Researcher: The target is a YlxR domain-containing protein from Microbacteriaceae: MVPVRTCVACRERAARTELLRVVVHEDRLVVDDRAVLPGRGAWVHPTVHCLDRAVTRGFLLRALRVSGKPDISPLENRLKKLMDN

The starting antibody Fv, numbered sequentially along each chain, is: VH: EVQLVESGGGLVQPGGSLRLSCAASGFTFSSYYMNWVRQAPGKGLEWVGEIGLKKYGSTTHYAESVKGRFTISRDDSKNSLYLQMNSLKTEDTAVYYCARADIYITDRGYFELGDSPWGQGTTVTVSS VL: DIVMTQTPLSLSVTPGQPASISCKSSQSLEDEYGISYLNWVLQKPGQSPQRLIYEASNRDSGVPDRFSGSGSGTDFTLKISRVEAEDVGVYYCMQESSKPTFGQGTKLEIK

In silico complex, binder last:
């Protein structure tokens, strides 16, 4: 019975182990690889298509209920790594 | 003011090709996801596809009805969005609109909400 | 694909009277995040479409407050508290929970 979460980008449900957790931490959008950081989390497939869509279409902003202006560079770095592969 | 102006529509025979353009002005084009939406004569709206930011590889997604035949591209240096339509069918006859997504990433790496403007449309007619 | 079904498909309203349009989706547009990915779009005669409502209930900039959206899950409603002549056109609901799809449209006319 693996916890299931919804990818914010493609809206498909997947086992939590197949997804990245993203949270706002210290005014940054960070990938919580261990799923241990406190607060509201959003889940996204670790693929270029889903992560790009989640970032640039604002699905992460809406899911996380962000009202401030967090730094997105941690997500950009993860996306960059995926695009290099 | 934000403006989106489509062009390139016309009459084409089935099996033909056509390239549509959308000229953008009044906003930072490179910061926005862009969409194509179409409307067949006397019918409702149908989403065609989208394209993401160049800095993230200009990822695209398409409606099943056009996948494999249509290609969306962008040229940020010209503030322009394109739709390459190949293997056209009579059911592709429509007014084609470009539309801007409502969320964008600022130069400082923040998300901002914007309006969701649409262009005036360009007409494509596919018939013998 | 998520099918969007609008009712009624045509609506004739006396100026100053309310109007209500229903939109139903073939599957829930709301997930564990509590966001309903449902938009309302108006196409006035001879004009391009314009978005009125996003995320089921939020009005776009410049949209009069006589327009209100409500609903969640699979059932959504657009209400116009007092119809004006400028409100004529075709109203579409549209989901973006997945690849976007539109309802059939509801033509609003003044009688």
């Amino acid at each position: 019975m693996v916890p299931v979460r919804t990818c914010v980008a493609c809206r498909e449900r997947a086992a939590r182990t197949e997804l990245l957790r993203v949270v706002v931490h210290e005014d940054r959008l960070v990938v919580d690889d261990r799923a241990v950081l406190p607060g509201r989390g959003a889940w996204v497939h670790p693929t270029v298509h889903c992560l790009d869509r989640a970032v640039t279409r604002g699905f992460l902003l809406r899911a996380l209920r962000v009202s401030g202006k967090p730094d997105i560079s941690p997500l950009e770095n993860r996306l960059k790594k995926l695009m290099d592969n | 003011e934000v403006q989106l102006v489509e062009s390139g529509g016309g009459l084409v025979q089935p099996g033909g090709s056509l390239r549509l353009s959308c000229a953008a002005s009044g906003f930072t084009f490179s910061s926005y996801y862009m969409n194509w939406v179409r409307q067949a004569p006397g019918k409702g709206l149908e989403w065609v596809g989208e394209i993401g930011l160049k800095k993230y590889g200009s990822t695209t997604h398409y409606a099943e009805s056009v996948k494999g035949r249509f290609t969306i591209s962008r040229d940020d240096s010209k503030n322009s969005l394109y739709l390459q339509m190949n293997s056209l069918k009579t059911e592709d006859t429509a007014v084609y609109y470009c539309a801007r997504a409502d969320i964008y990433i600022t130069d400082r790496g923040y998300f901002e909400l914007g309006d969701s403007p649409w262009g005036q449309g360009t007409t494509v007619t596919v018939s013998s | 694909d998520i099918v969007m079904t609008q009712t009624p498909l045509s609506l004739s309203v006396t100026p100053g009277q309310p109007a209500s349009i229903s939109c139903k989706s073939s599957q829930s547009l709301e997930d564990e995040y509590g966001i309903s990915y449902l938009n309302w779009v108006l196409q006035k005669p001879g004009q391009s479409p314009q978005r009125l409502i996003y995320e089921a209930s939020n009005r776009d900039s410049g949209v009069p407050d006589r327009f209100s959206g409500s609903g969640s899950g699979t059932d959504f409603t657009l209400k116009i508290s007092r119809v004006e002549a400028e409100d004529v056109g075709v109203y579409y609901c549209m989901q973006e929970s997945s690849k976007p799809t539109f309802g059939q449209g509801t033509k609003l006319e003044i009688k």

All structures and binding changes here are computed, not measured in a lab.

What does heavy I105V + heavy Y110W + light Y33N do?

Modeller: Heavy Ile105 touches target Val55 and Ile72, and heavy Tyr110 touches target Lys69 and Pro70. Light Tyr33 sits against target Val8, Ala42 and Ala63 and makes several hydrogen bonds. The design is predicted to bind worse, so the start remains the running best. It cannot be placed reliably on the target, which leaves the cause open.

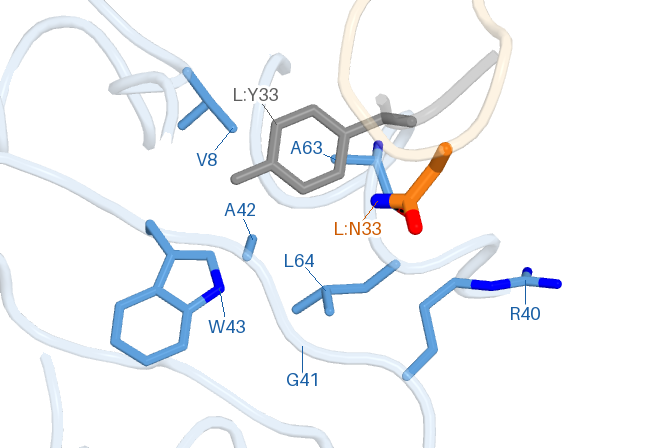
Light Y33N near target Val8, Arg40 and Trp43, with the old side chain gray, the new one orange and target residues blue. Here and below, any dashes link polar atoms that lie close in one sampled model; the text follows the consensus of the predictions, so the two can differ.

Researcher: What about light I35P, where the isoleucine rests on target Arg62?

Modeller: Predicted binding is much stronger, and this becomes the running best. Proline keeps that contact, and light Tyr37 joins it there. Light Tyr33 gains packing on target Thr6 but loses its backbone hydrogen bond to target Arg65. Proline may favor a loop shape that suits these particular neighbors.

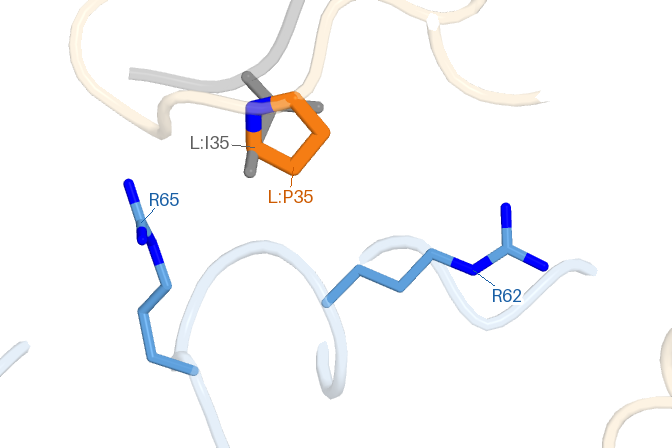
Light I35P with target Arg62 and Arg65.

Researcher: With that proline in place, how does heavy Y56L fare?

Modeller: The tyrosine lies against target Asp52, Thr56, Glu76 and Leu79, and hydrogen-bonds to Glu76. The replacement is computed to be unfavorable and is dropped. Leucine reaches target Asp52, Val55 and Leu79, but probably cannot make up for the broad ring and its hydroxyl.

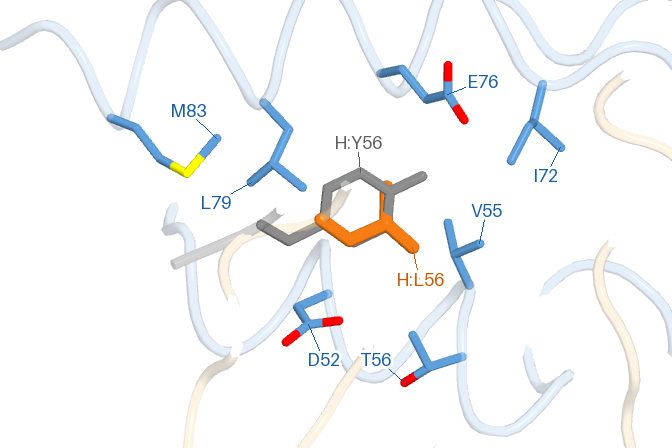
Heavy Y56L with target Asp52, Val55, Glu76 and Leu79.

Researcher: And heavy I103G + light E32D + light Y33N?

Modeller: Heavy Ile103 contacts target Arg57, Gly58 and Arg62. Light Glu32 hydrogen-bonds to target Thr6 and pairs with Arg13, while light Tyr33 bonds to the target backbone at Thr6 and Trp43. This design is predicted to bind better, and all three replacements carry forward. The new glycine and aspartate hardly reach the target, but light Asn33 packs and hydrogen-bonds at target Arg40. Heavy Phe111 gains target Arg57 and Gly58, perhaps using room the isoleucine leaves, though no replacement can be credited alone.

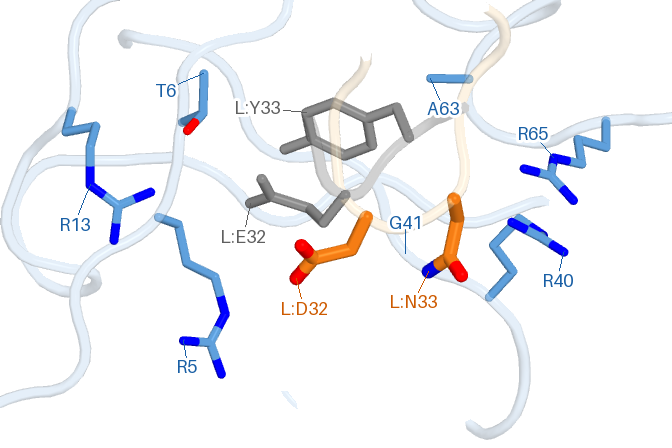
Light Y33N and E32D with target Thr6, Arg13, Arg40 and Arg65.

Researcher: Light Gly34 only grazes target Arg62, Ala63 and Arg65. What happens with G34T?

Modeller: Predicted binding is weaker, so glycine stays. Threonine makes only faint contact with target Val8, Arg11 and Ala63. Its branched side chain may restrict the loop while adding little packing.

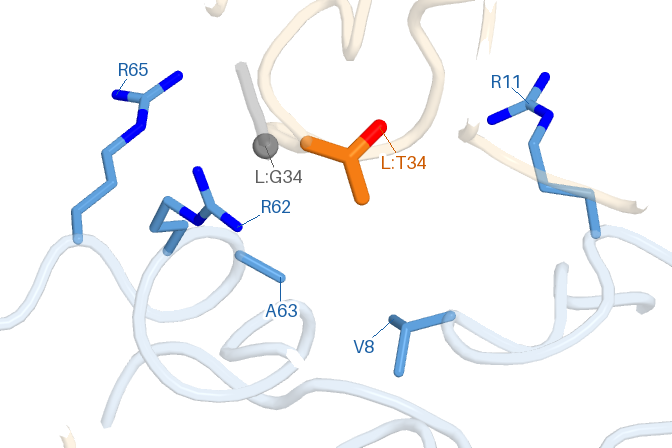
Light G34T with target Val8, Arg11 and Ala63.

Researcher: What of heavy Y33A + heavy F111N + light N33R?

Modeller: Heavy Tyr33 covers target Asp52, Arg53, Thr56 and Arg57; heavy Phe111 covers target Thr56 through Gly58 and Leu61; light Asn33 bonds to target Arg40 and Arg65. The combination is computed to be strongly unfavorable and is set aside. The two smaller heavy residues lose nearly all contact. Light Arg33 bonds to the backbone of target Gly41 but puts positive charge beside Arg40. Lost aromatic packing and repulsion could both contribute.

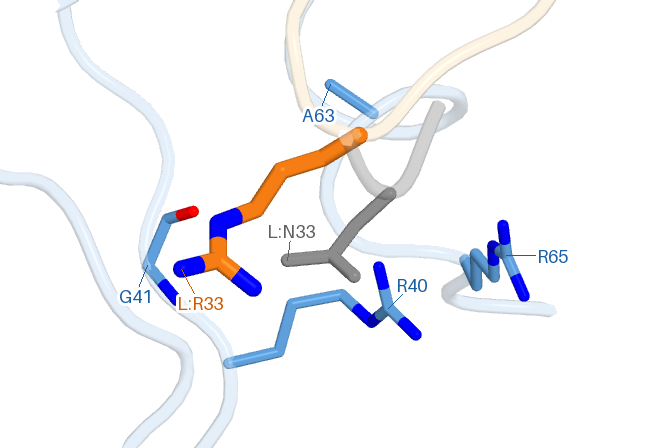
Light N33R with target Arg40 and Gly41.

Researcher: How does heavy K55W + heavy I105T + light Y37K compare?

Modeller: Heavy Lys55 forms a salt bridge with target Glu76, heavy Ile105 meets target Val55, Thr56 and Ile72, and light Tyr37 leans on target Phe59 and Arg62. The design is predicted to bind far worse, and the running best stands. No dependable arrangement emerges, so the loss of a charge pair and of hydrophobic surface is only a possible explanation.

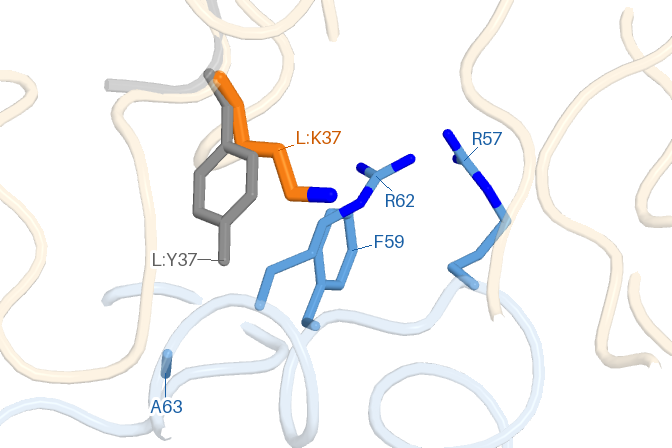
Light Y37K, overlaid on the earlier design's pose, with target Phe59 and Arg62.

Researcher: And light Y37R alone, replacing that ring on target Phe59 and Arg62?

Modeller: Predicted binding is much weaker, so tyrosine stays. Arginine still touches target Phe59 and bonds to the backbone of Val8, but the Arg62 contact goes, as does a hydrogen bond from light Asn33 to target Arg40. This arginine-rich patch probably suits a neutral ring better than another positive charge.

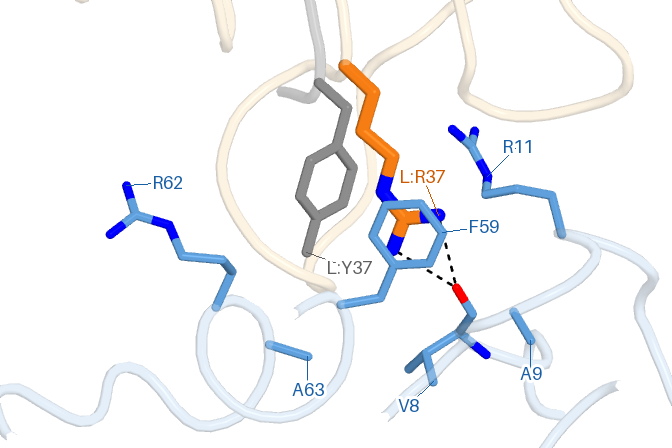
Light Y37R with target Val8, Arg11, Phe59 and Arg62.

Researcher: What does heavy A101D + F111Y + G114I give?

Modeller: Heavy Ala101 touches target Arg57, heavy Phe111 lies on target Thr56 through Gly58 and Leu61, and heavy Gly114 has no consistent contact. This set is computed to be highly unfavorable and is not kept. Its position on the target is too uncertain to read contacts from. All three residues grow, so crowding of the loop is plausible.

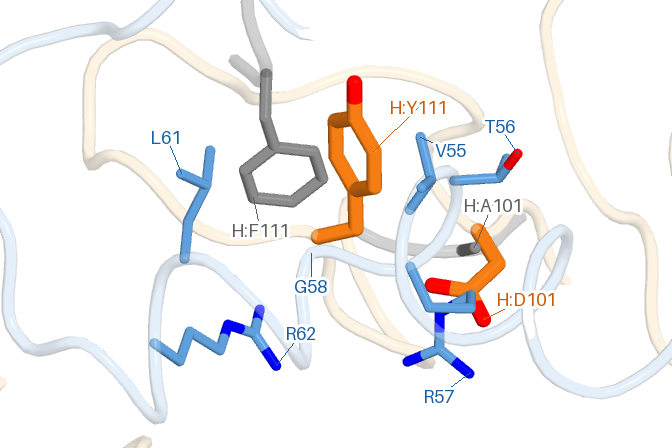
Heavy F111Y and A101D, overlaid on the earlier design's pose, with target Arg57, Gly58 and Leu61.

Researcher: How about light L29F + P35I + P100N?

Modeller: Light Leu29 and Pro100 just brush target Arg11 and Arg53, respectively, and light Pro35 rests on target Arg62. The design is predicted to bind better and becomes the running best. Light Phe29 and Asn100 remain marginal, while the restored Ile35 meets target Arg65. Light Asp32 gains target Arg5 and the Thr6 backbone, and heavy Glu50 packs against target Arg53, though light Asp31 loses its salt bridge to target Arg11. The loops may be resettling, and proline's earlier advantage may depend on its surroundings.

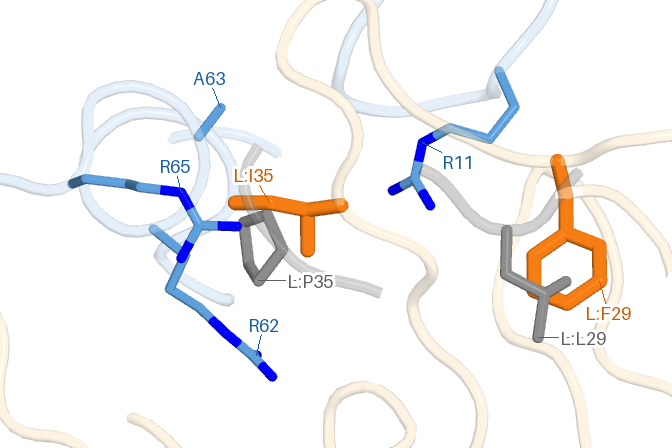
Light P35I and L29F with target Arg11, Arg62 and Arg65.

Researcher: From there, what about heavy K55A + G103L + F111T?

Modeller: Heavy Lys55 pairs with target Glu76, heavy Gly103 skims target Thr56, and heavy Phe111 spans target Thr56 through Gly58, Leu61 and Arg62. Predicted binding is far weaker, and none is retained. Alanine loses the salt bridge, leucine adds almost nothing, and threonine holds no lasting contact. Heavy Asp102 also loses its pairing with target Arg62. The missing ring and charge pairs are likely causes, but their effects cannot be separated.

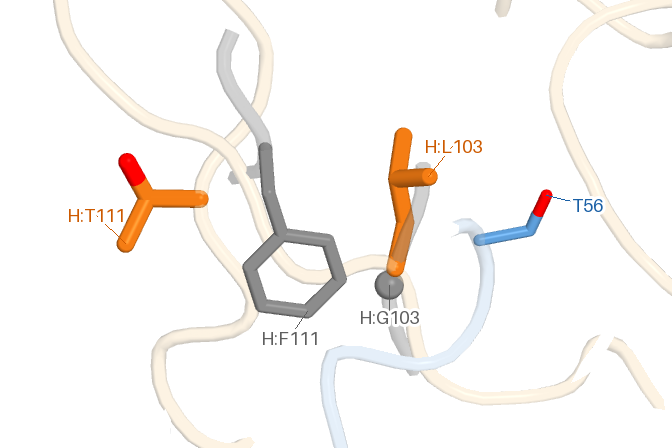
Heavy F111T and G103L near target Thr56, with the old binder overlaid on the new pose.

Researcher: Heavy Tyr110 lies on target Lys69 and Pro70. What does Y110N do?

Modeller: Predicted binding is essentially unchanged, and the running best keeps tyrosine. Asparagine retains target Lys69 but not Pro70, and light Ile35 loses target Arg65. This ring seems to contribute little.

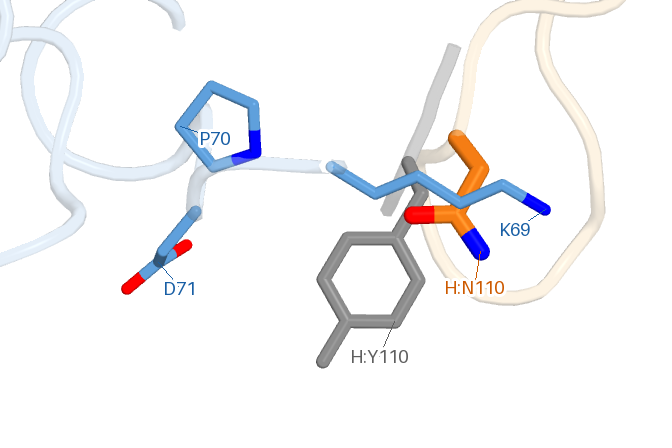
Heavy Y110N with target Lys69, Pro70 and Asp71.

Researcher: And heavy K55D + light I35Q + light Y37F?

Modeller: Heavy Lys55 pairs with target Glu76, light Ile35 touches target Arg65, and light Tyr37 contacts target Arg11, Phe59 and Arg62. Together the replacements are computed to be unfavorable and are dropped. Phenylalanine and glutamine preserve the packing, and glutamine adds a bond to the backbone of target Arg62. The charge reversal removes the salt bridge, however, and backbone bonds from light Glu96 and Ser98 to target Arg11 and Cys10 disappear. Those losses may outweigh the gains.

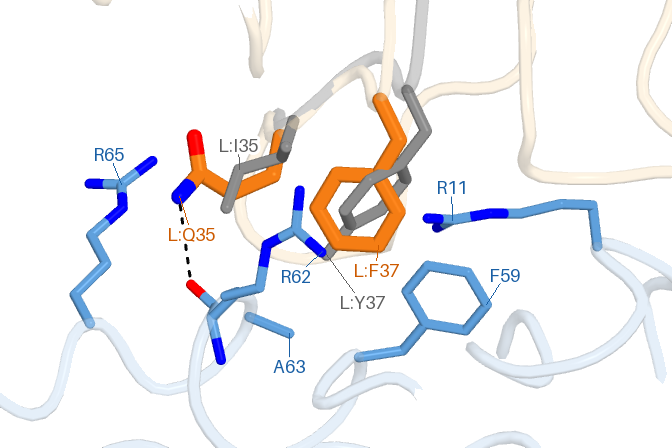
Light Y37F and I35Q with target Arg11, Phe59, Arg62 and Arg65.

Researcher: Light Ser98 sits against target Cys10, their backbones hydrogen-bonded. How does S98V fare?

Modeller: It is predicted to bind worse, so serine stays. Valine scarcely reaches target Cys10 and the bond is gone, while heavy Tyr33 and Glu50 each lose an interaction with target Arg53. Branching may keep the two backbones apart.

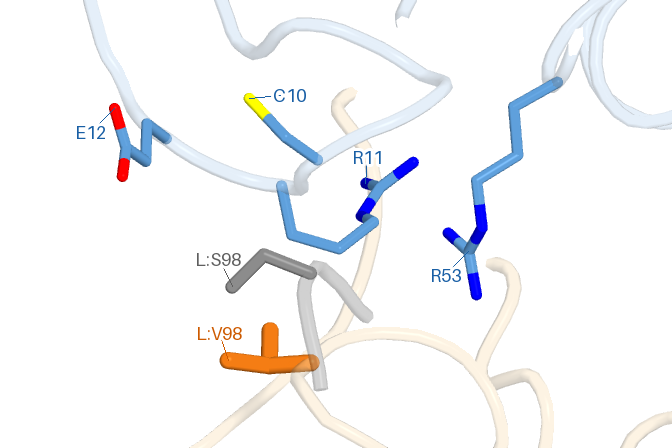
Light S98V with target Cys10 and Arg53.

Researcher: What comes of heavy G57D + heavy I105L + light D31I?

Modeller: Heavy Gly57 grazes target Met83, heavy Ile105 contacts target Val55, Thr56 and Ile72, and light Asp31 brushes target Arg11 and Ala63. The design is predicted to bind about as well, leaving the running best in place. Heavy Asp57 remains peripheral, heavy Leu105 keeps target Val55 and Ile72, and light Ile31 settles against target Thr6, Val8 and Ala63. The replacements may each be tolerated, or their effects may cancel.

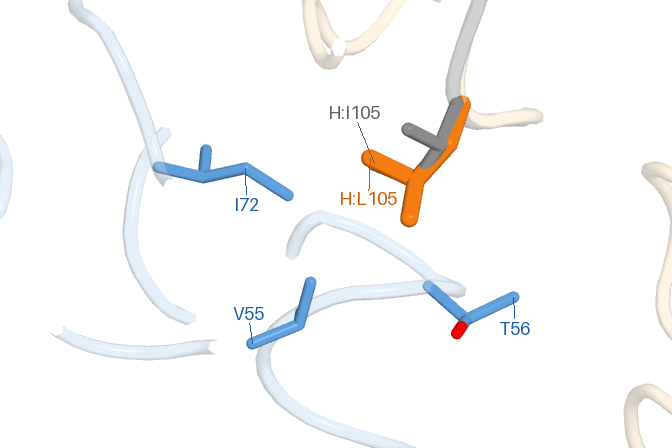
Heavy I105L with target Val55, Thr56 and Ile72.

Researcher: Which design is best overall?

Modeller: The one carrying heavy I103G and light L29F + E32D + Y33N + P100N. It is predicted to bind far better than the start, with a confidently modelled interface: VH: EVQLVESGGGLVQPGGSLRLSCAASGFTFSSYYMNWVRQAPGKGLEWVGEIGLKKYGSTTHYAESVKGRFTISRDDSKNSLYLQMNSLKTEDTAVYYCARADGYITDRGYFELGDSPWGQGTTVTVSS VL: DIVMTQTPLSLSVTPGQPASISCKSSQSFEDDNGISYLNWVLQKPGQSPQRLIYEASNRDSGVPDRFSGSGSGTDFTLKISRVEAEDVGVYYCMQESSKNTFGQGTKLEIK

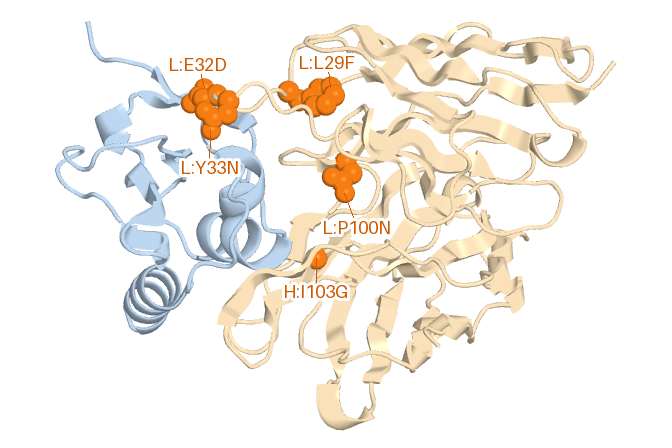
The whole final complex, with the target pale blue, the binder pale orange and side chains that differ from the start as orange spheres.

Researcher: What does this target want from a binder?

Modeller: The predictions favor aromatic packing supported by complementary charges. Single replacements support light Tyr37 on target Phe59 and Arg62, heavy Tyr56 at target Glu76 and Leu79, and small residues at light 34 and 98. Evidence from combinations points to heavy Tyr33 and Phe111 around target Thr56 and Arg57, an aliphatic side chain at heavy 105, and heavy Lys55 opposite target Glu76. In the modelled complex, heavy Glu50 and Asp102 and light Asp32, Glu55 and Glu96 pair with the target's arginines.

Heavy 110 appears forgiving, and the preference at light 35 may depend on its neighbors. The predictions argue against positive charge at light 33 or 37, branching at light 34 or 98, and trading the central rings for smaller side chains.